Client: The target is an endonuclease from Paracoccaceae: MTGLAAEDSVARHYARKGRVIEARRWRGPGGEIDMILREGARLVFVEVKASRSFDAAICRLTRRQIDRICRSAEAYCGAAPDGLLTEMRFDLALVDARGAVRVIENAFDAG

The starting minibinder is: SVEDLEKAKDLMEKRHDALVQKNQVKVAYEQVKEDPGDKKFAKALKDKIAQLDKDIAAYEEALANQ

Predicted complex (target, then binder):
Amino acid sequence: MTGLAAEDSVARHYARKGRVIEARRWRGPGGEIDMILREGARLVFVEVKASRSFDAAICRLTRRQIDRICRSAEAYCGAAPDGLLTEMRFDLALVDARGAVRVIENAFDAG
Amino acid sequence: SVEDLEKAKDLMEKRHDALVQKNQVKVAYEQVKEDPGDKKFAKALKDKIAQLDKDIAAYEEALANQ
């Protein structure tokens, strides 16, 4: 499954649940954030990982990648109404070989 | 020696990466462990935690023998 196909599966998953996708593939100083959701004043930063299985997908997130995502998330929040006081959550969206989606909420913190 | 210091640094980085991965897997496990629809996924996560514990113990043993 390609990265674009996996992100599309996640976007459809969120749309079916009525979630608000504010941005996709947003480029920040730490790199690209796959998906950003708006929940009122809270922002949810989503990393998409695809593999043959959900357990294999979760293992693809590295310490360095977490650091880069958090850096870009801080920059995104700096432009938001609450600035650096914006409530942030980091979710991991897992996609298996069939395109099934499993979201792990609050999967990591800024390191 | 320089080689010994570089080996120790490599082992410490591997240990740190394994600890971070273990935390990620534990968070996922806690969210899915009681859901009947996630039994297969929960078991895979539990097995992965056990393997990471073994990896971490091996790294710690190697560091102790430096």
């Amino acid at each position: 499954m390609t990265g674009l196909a996996a992100e599309d599966s996640v976007a459809r998953h969120y749309a079916r649940k009525g979630r608000v996708i504010e941005a996709r593939r947003w480029r920040g100083p730490g790199g690209e954030i796959d998906m950003i959701l708006r929940e009122g004043a809270r922002l949810v930063f989503v990393e998409v990982k695809a593999s043959r299985s959900f357990d294999a997908a979760i293992c693809r997130l590295t310490r360095r990648q977490i650091d880069r995502i958090c850096r870009s998330a801080e920059a995104y929040c700096g432009a938001a109404p609450d600035g650096l006081l914006t409530e942030m959550r980091f979710d991991l969206a897992l996609v298996d070989a069939r395109g099934a989606v499993r979201v792990i909420e609050n999967a990591f913190d800024a390191g | 020696s320089v080689e010994d210091l570089e080996k120790a640094k490599d082992l410490m980085e591997k240990r740190h990466d394994a600890l971070v991965q273990k935390n990620q897997v534990k968070v996922a496990y806690e969210q899915v462990k009681e859901d009947p629809g996630d039994k297969k996924f929960a078991k895979a996560l539990k097995d992965k935690i056990a393997q990471l514990d073994k990896d971490i113990a091996a790294y710690e043993e190697a560091l102790a023998n430096q």

Consultant: Every structure and effect on binding here is computed, not measured.

Client: True or false: D17G with A28G weakens the binder.

Consultant: True, predicted binding is far weaker. In the binder's first helix, D17 forms a salt bridge with the target's R63, and A28 rests against its I104. The variant finds no reliable placement. Glycine removes both side chains and tends to loosen helices, so either change could be responsible.

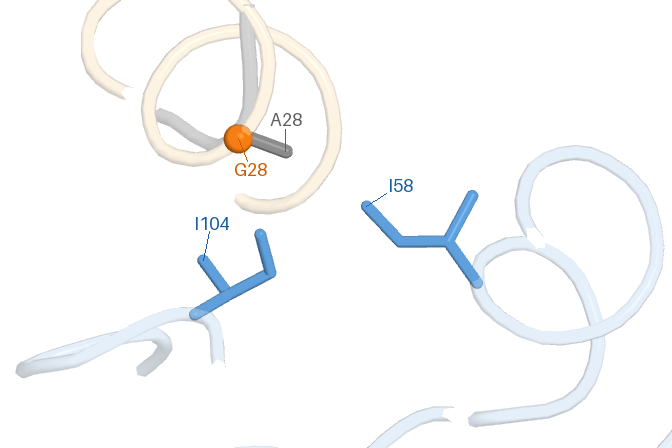
A28G near the target's I58 and I104, with the old side chain gray, the new one orange and target residues blue. Each close-up shows one of several predicted models, with close polar atoms joined by dashes; the discussion ignores those that don't recur across predictions.

Client: Can I order L45Q without worrying about losing binding?

Consultant: No, expect a large drop. L45, in the binder's second helix, lies against the target's D55, and with glutamine no convincing complex forms. The position may need a nonpolar side chain.

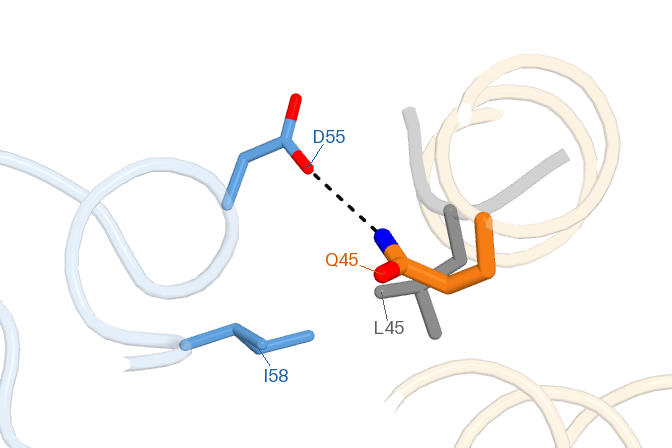
L45Q beside the target's D55 and I58.

Client: Could you tell me how binding shifts, if at all, with Q31P?

Consultant: It shifts sharply downward in the prediction. The binder's Q31 touches the target's I104 and hydrogen-bonds to the backbone of E105. Proline cannot donate that bond and may bend the first helix; the binding position becomes uncertain.

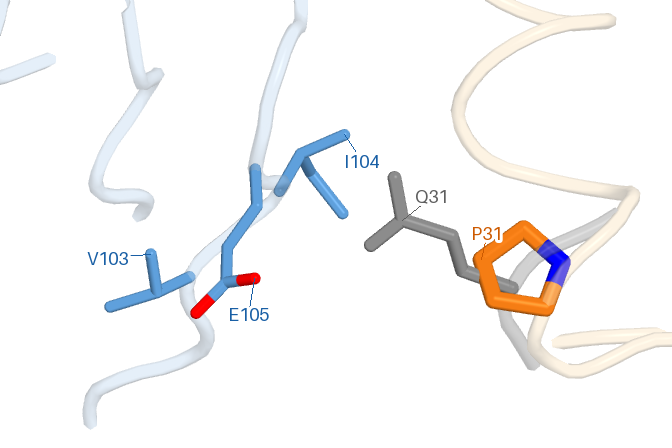
Q31P with target residues V103, I104 and E105.

Client: True or false: K48V makes it a weaker binder.

Consultant: True, it is predicted to be much weaker. K48, in the second helix, leans on the target's C59, whereas valine only grazes C59 and D55, probably for lack of reach. The salt bridge from the binder's E13 to the target's R63 also disappears.

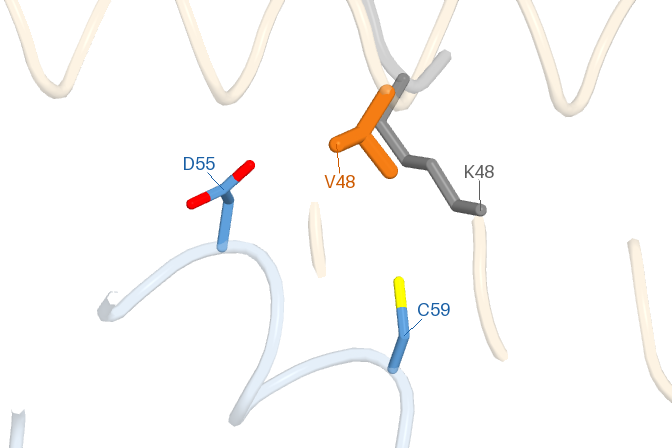
K48V near the target's D55 and C59.

Client: Can I safely order E13G, V25R and D38N together?

Consultant: No, modelled binding falls steeply. The binder's E13 and its loop residue D38 pair with the target's R63 and R102 respectively, while V25 brushes the target's I58. The variant has no dependable placement. Removing negative charges and adding a positive one plausibly suits those arginines poorly, but this round cannot separate the changes.

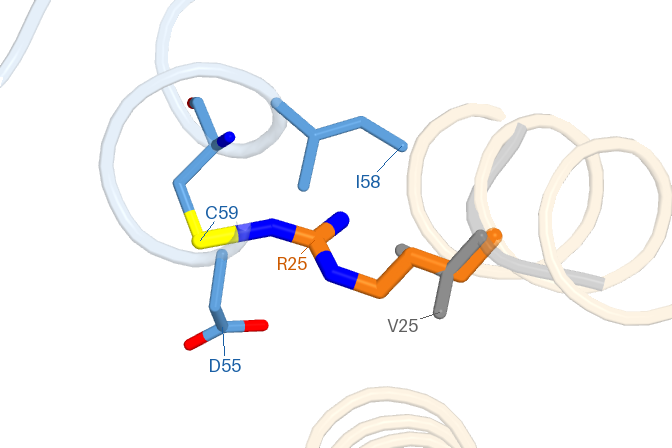
V25R with the target's D55, I58 and C59.

Client: How does binding shift with A44S plus L45F?

Consultant: Far downward, computationally. Both original residues sit against the target's D55, and the variant fails to settle on the target. Serine adds polarity and phenylalanine adds bulk, either of which might upset a close fit.

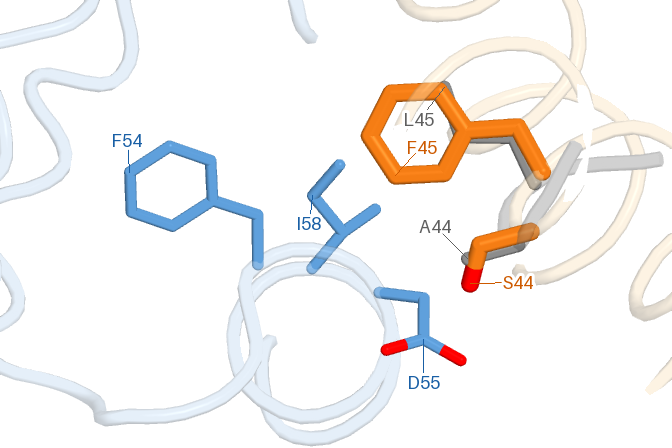
L45F and A44S by the target's F54, D55 and I58.

Client: True or false: F41W weakens binding.

Consultant: True, and the predicted loss is large. F41, in the second helix, nestles against the target's F54, D55 and L94. Tryptophan keeps those and reaches R102. Elsewhere, the binder's V25 gains contact with the target's I58, and its D17 gains contact with T62 and a hydrogen bond to R63's backbone. But E13 and D17 lose their salt bridges to R63, and Q31 leaves the target's I104. The larger ring may nudge the whole binder out of place.

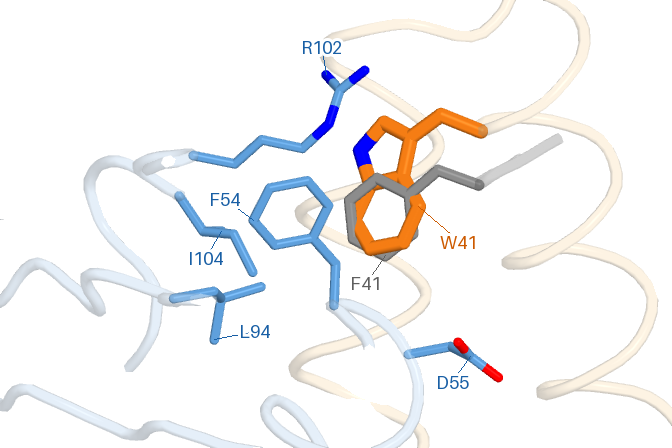
F41W among the target's F54, D55, L94, R102 and I104.

Client: Can I order Q21R with A44E without losing binding?

Consultant: No, binding likely drops a long way. The binder's Q21 touches the target's C59 and hydrogen-bonds to its backbone, while A44 faces D55. No trustworthy complex emerges. Glutamate beside the target's aspartate could be repelled, though the arginine may contribute too.

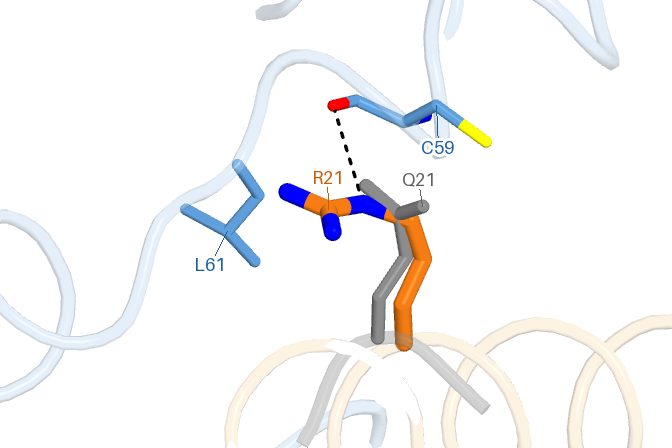
Q21R near the target's C59 and L61.

Client: What happens to binding with V27T and K48Q?

Consultant: It is predicted to rise, so this becomes the reference. Binder position 27 only skims the target's I104 through A107, before and after. Q48 trades lysine's contact with C59 for a hydrogen bond to the target's D55 backbone. The binder's L45 gains contact with the target's I58, while Q21 loses its hold on C59. The contacts change more at 48, but neither change is tested alone.

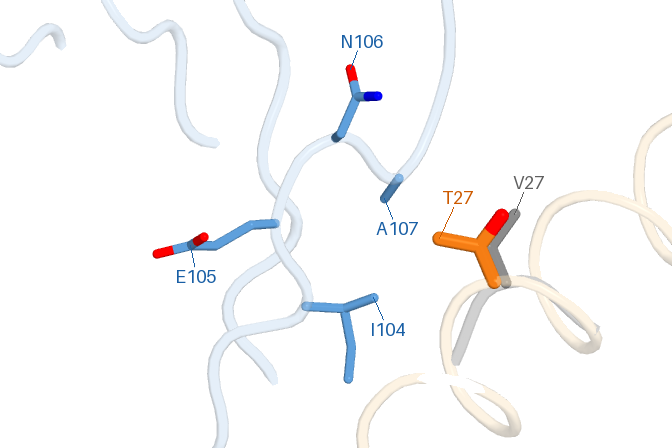
V27T alongside the target's I104, E105, N106 and A107.

Client: True or false: D35N with F41I weakens the new reference.

Consultant: True, by a wide predicted margin, and the placement becomes unreliable. The binder's loop residue D35 has no lasting target contact here, so I suspect the loss of F41's ring from the target's F54 and L94, though that is unproven.

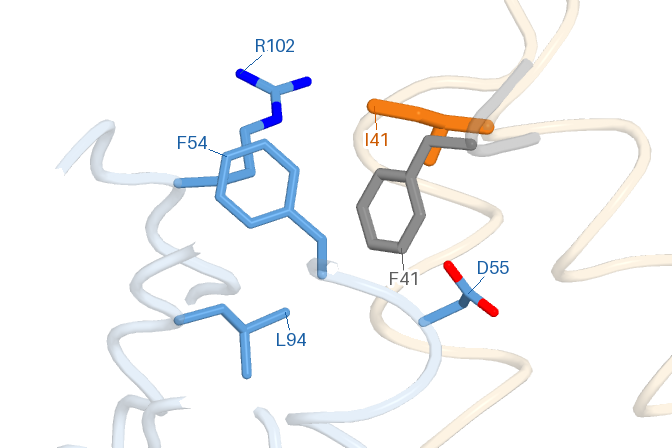
F41I laid onto the earlier design's pose, with the target's F54, D55, L94 and R102.

Client: Is it safe to order D17Q, V32T and L45D together?

Consultant: No, expect much weaker binding. In the reference, D17 pairs with the target's R63 and R64, V32 lightly touches its R102 and I104, and L45 lies on its I58. The variant has no clear binding position. Neutralizing D17 and putting a charge against isoleucine are both plausible causes.

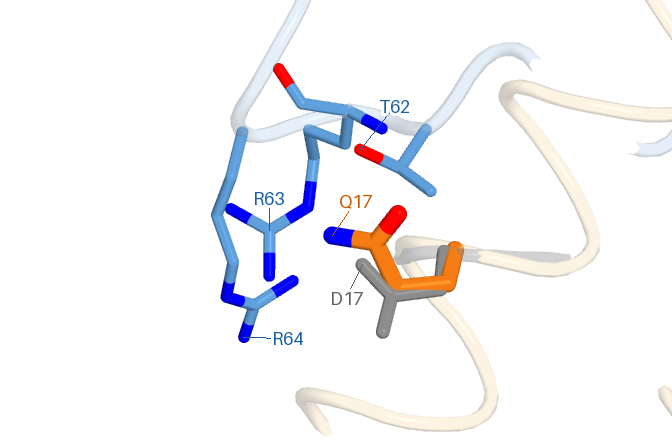
D17Q laid onto the earlier design's pose, with the target's T62, R63 and R64.

Client: How does binding move with V20I plus F41W?

Consultant: Steeply downward in the prediction. Binder position 20 touches the target's R63 either way. W41 keeps the target's F54 and L94, exchanging D55 for R102 and I104. Again the binder's E13 and D17 lose their salt bridges to R63, which, given round 7, points toward tryptophan.

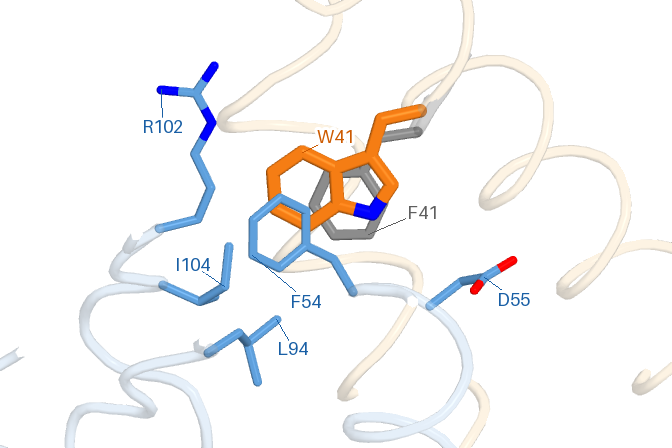
F41W with the target's F54, D55, L94, R102 and I104.

Client: True or false: Q31I makes it a weaker binder.

Consultant: True, predicted binding is far weaker, with no settled placement. Q31 lies against the target's I104 and E105 and hydrogen-bonds to the latter's backbone. Isoleucine fits a helix better than proline but likewise lacks the amide, suggesting that this bond matters.

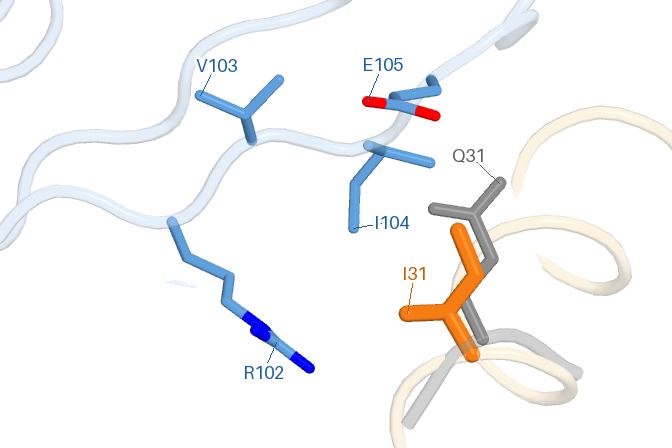
Q31I laid onto the earlier design's pose, with the target's R102, V103, I104 and E105.

Client: Can I order Q21M without worrying?

Consultant: Yes, binding is predicted to improve, making this the reference. Since round 9, the binder's Q21 has only brushed the target's I58, C59 and L61. Methionine settles against C59, and the binder's Q24 gains a hydrogen bond to L61's backbone. A flexible, nonpolar side chain probably suits this greasy patch better.

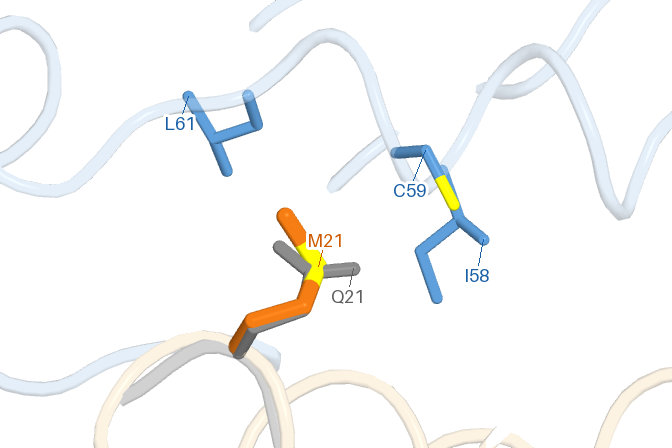
Q21M beside the target's I58, C59 and L61.

Client: How does binding shift with Q31E, F41L and Q48Y?

Consultant: Modelled binding falls far, and the binder docks differently. E31 moves from the target's I104 and E105 to C59, L41 from F54, D55 and L94 to A107, and Y48 from D55 to R102 and I104. With everything rearranged, no single change can be blamed.

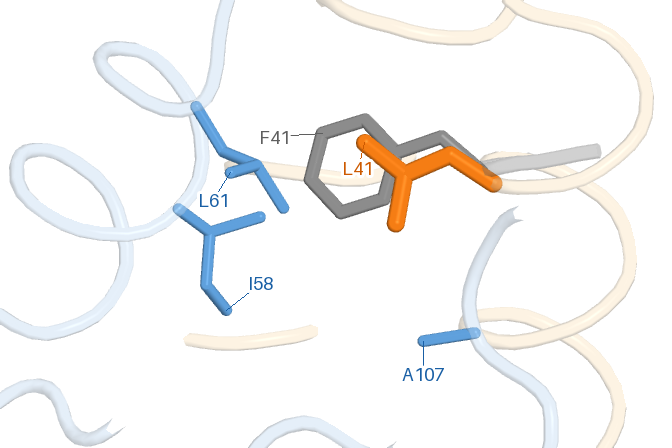
F41L, with the old binder laid onto the new pose, near the target's I58, L61 and A107.

Client: True or false: A28F with Q48R weakens binding.

Consultant: True, the predicted drop is large, and no credible complex forms. The binder's small A28 sits against the target's I104, where a ring may not fit. Arginine also replaces the Q48 amide that bonds to the target's D55 backbone, so the cause is unresolved.

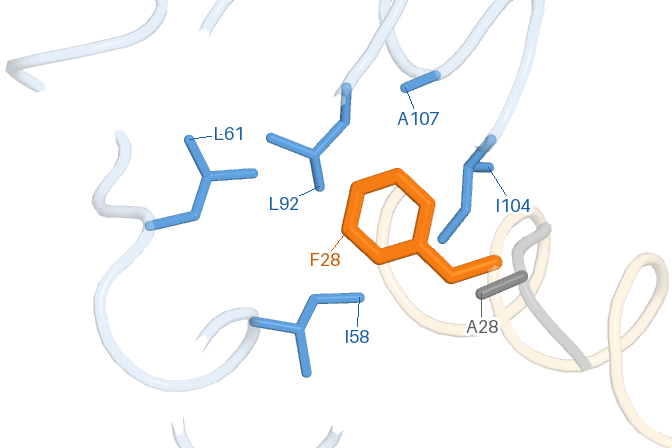
A28F among the target's I58, L61, L92, I104 and A107.

Client: Can I order E13W and keep the binding?

Consultant: No, binding likely drops. Tryptophan lies against the target's R63 but cannot reproduce glutamate's salt bridge. The binder's H16 also loses a hydrogen bond to R63, and D17 its salt bridge to the target's R64. Charge pairing seems more useful here than bulk.

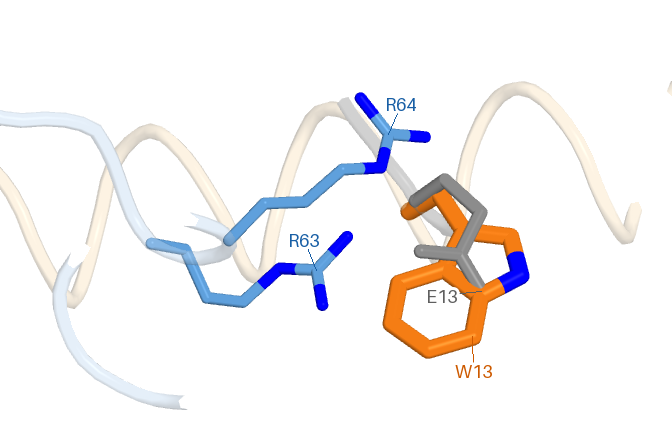
E13W by the target's R63 and R64.

Client: Where does binding go with H16L, Q24V and K39E?

Consultant: Upward in the prediction, and all three carry into the reference. L16 stays against the target's R63 without histidine's hydrogen bond. V24 gives up the bond to L61's backbone but touches both I58 and L61. Binder position 39 makes no consistent target contact either way. The binder's M21 moves from C59 to L61, and D17 loses its pairing with R64. Better nonpolar packing may outweigh those losses, though no change is isolated.

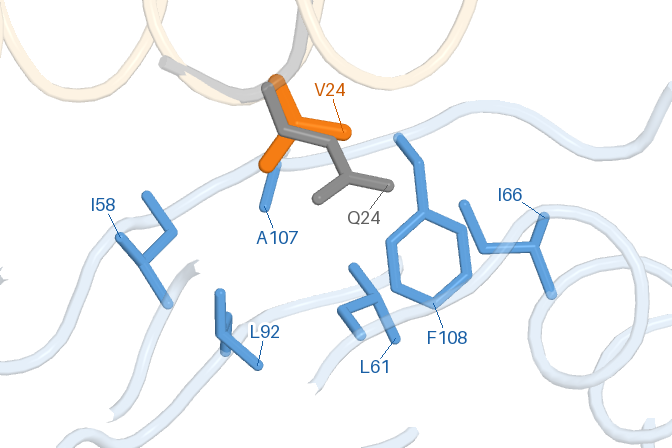
Q24V with the target's I58, L61, I66, L92, A107 and F108.

Client: True or false: Q48E makes it a weaker binder.

Consultant: False; predicted binding barely shifts, and the reference keeps Q48. Glutamate loses the hydrogen bond to the target's D55 backbone and rests on C59 instead, so that bond appears dispensable.

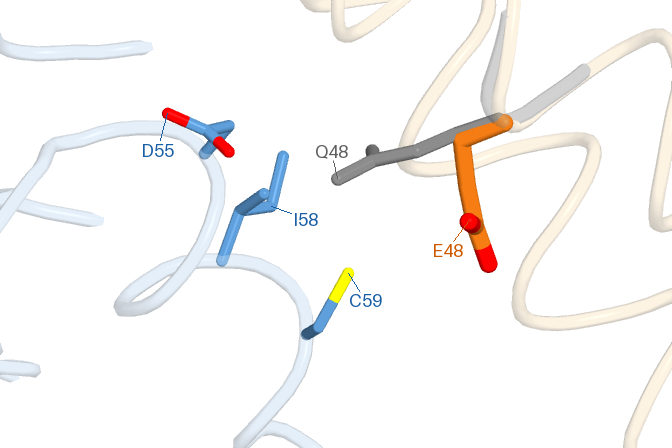
Q48E near the target's D55, I58 and C59.

Client: Which design comes out best overall?

Consultant: The round 18 design, carrying H16L, Q21M, Q24V, V27T, K39E and K48Q. Its predicted binding is far better than the start's, with a confidently modelled interface: SVEDLEKAKDLMEKRLDALVMKNVVKTAYEQVKEDPGDEKFAKALKDQIAQLDKDIAAYEEALANQ

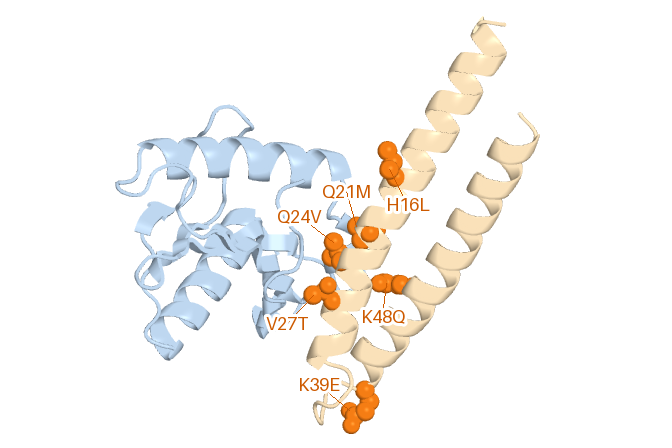
The final complex, with the target pale blue, the binder pale orange and side chains that differ from the start as orange spheres.

Client: So what does this target want from a binder?

Consultant: The predictions favor acidic side chains facing its arginines: binder E13 and D17 at R63, with L16 and V20 packed alongside, and D35 and D38 at R102. Between these, they favor nonpolar M21, V24 and L45 over the target's I58 and L61, and phenylalanine at 41 against its F54 and L94. The best design keeps small alanines at 28 and 44, facing the target's I104 and D55. Position 31 appears to need glutamine for the target's E105 backbone, while 48 accepts glutamine or glutamate.

They disfavor tryptophan at 13 or 41, glutamine at 45, valine at 48, and proline or isoleucine at 31. Helix glycines, smaller residues at 41 and larger ones at 28 or 44 also look risky, though they appear only alongside other changes.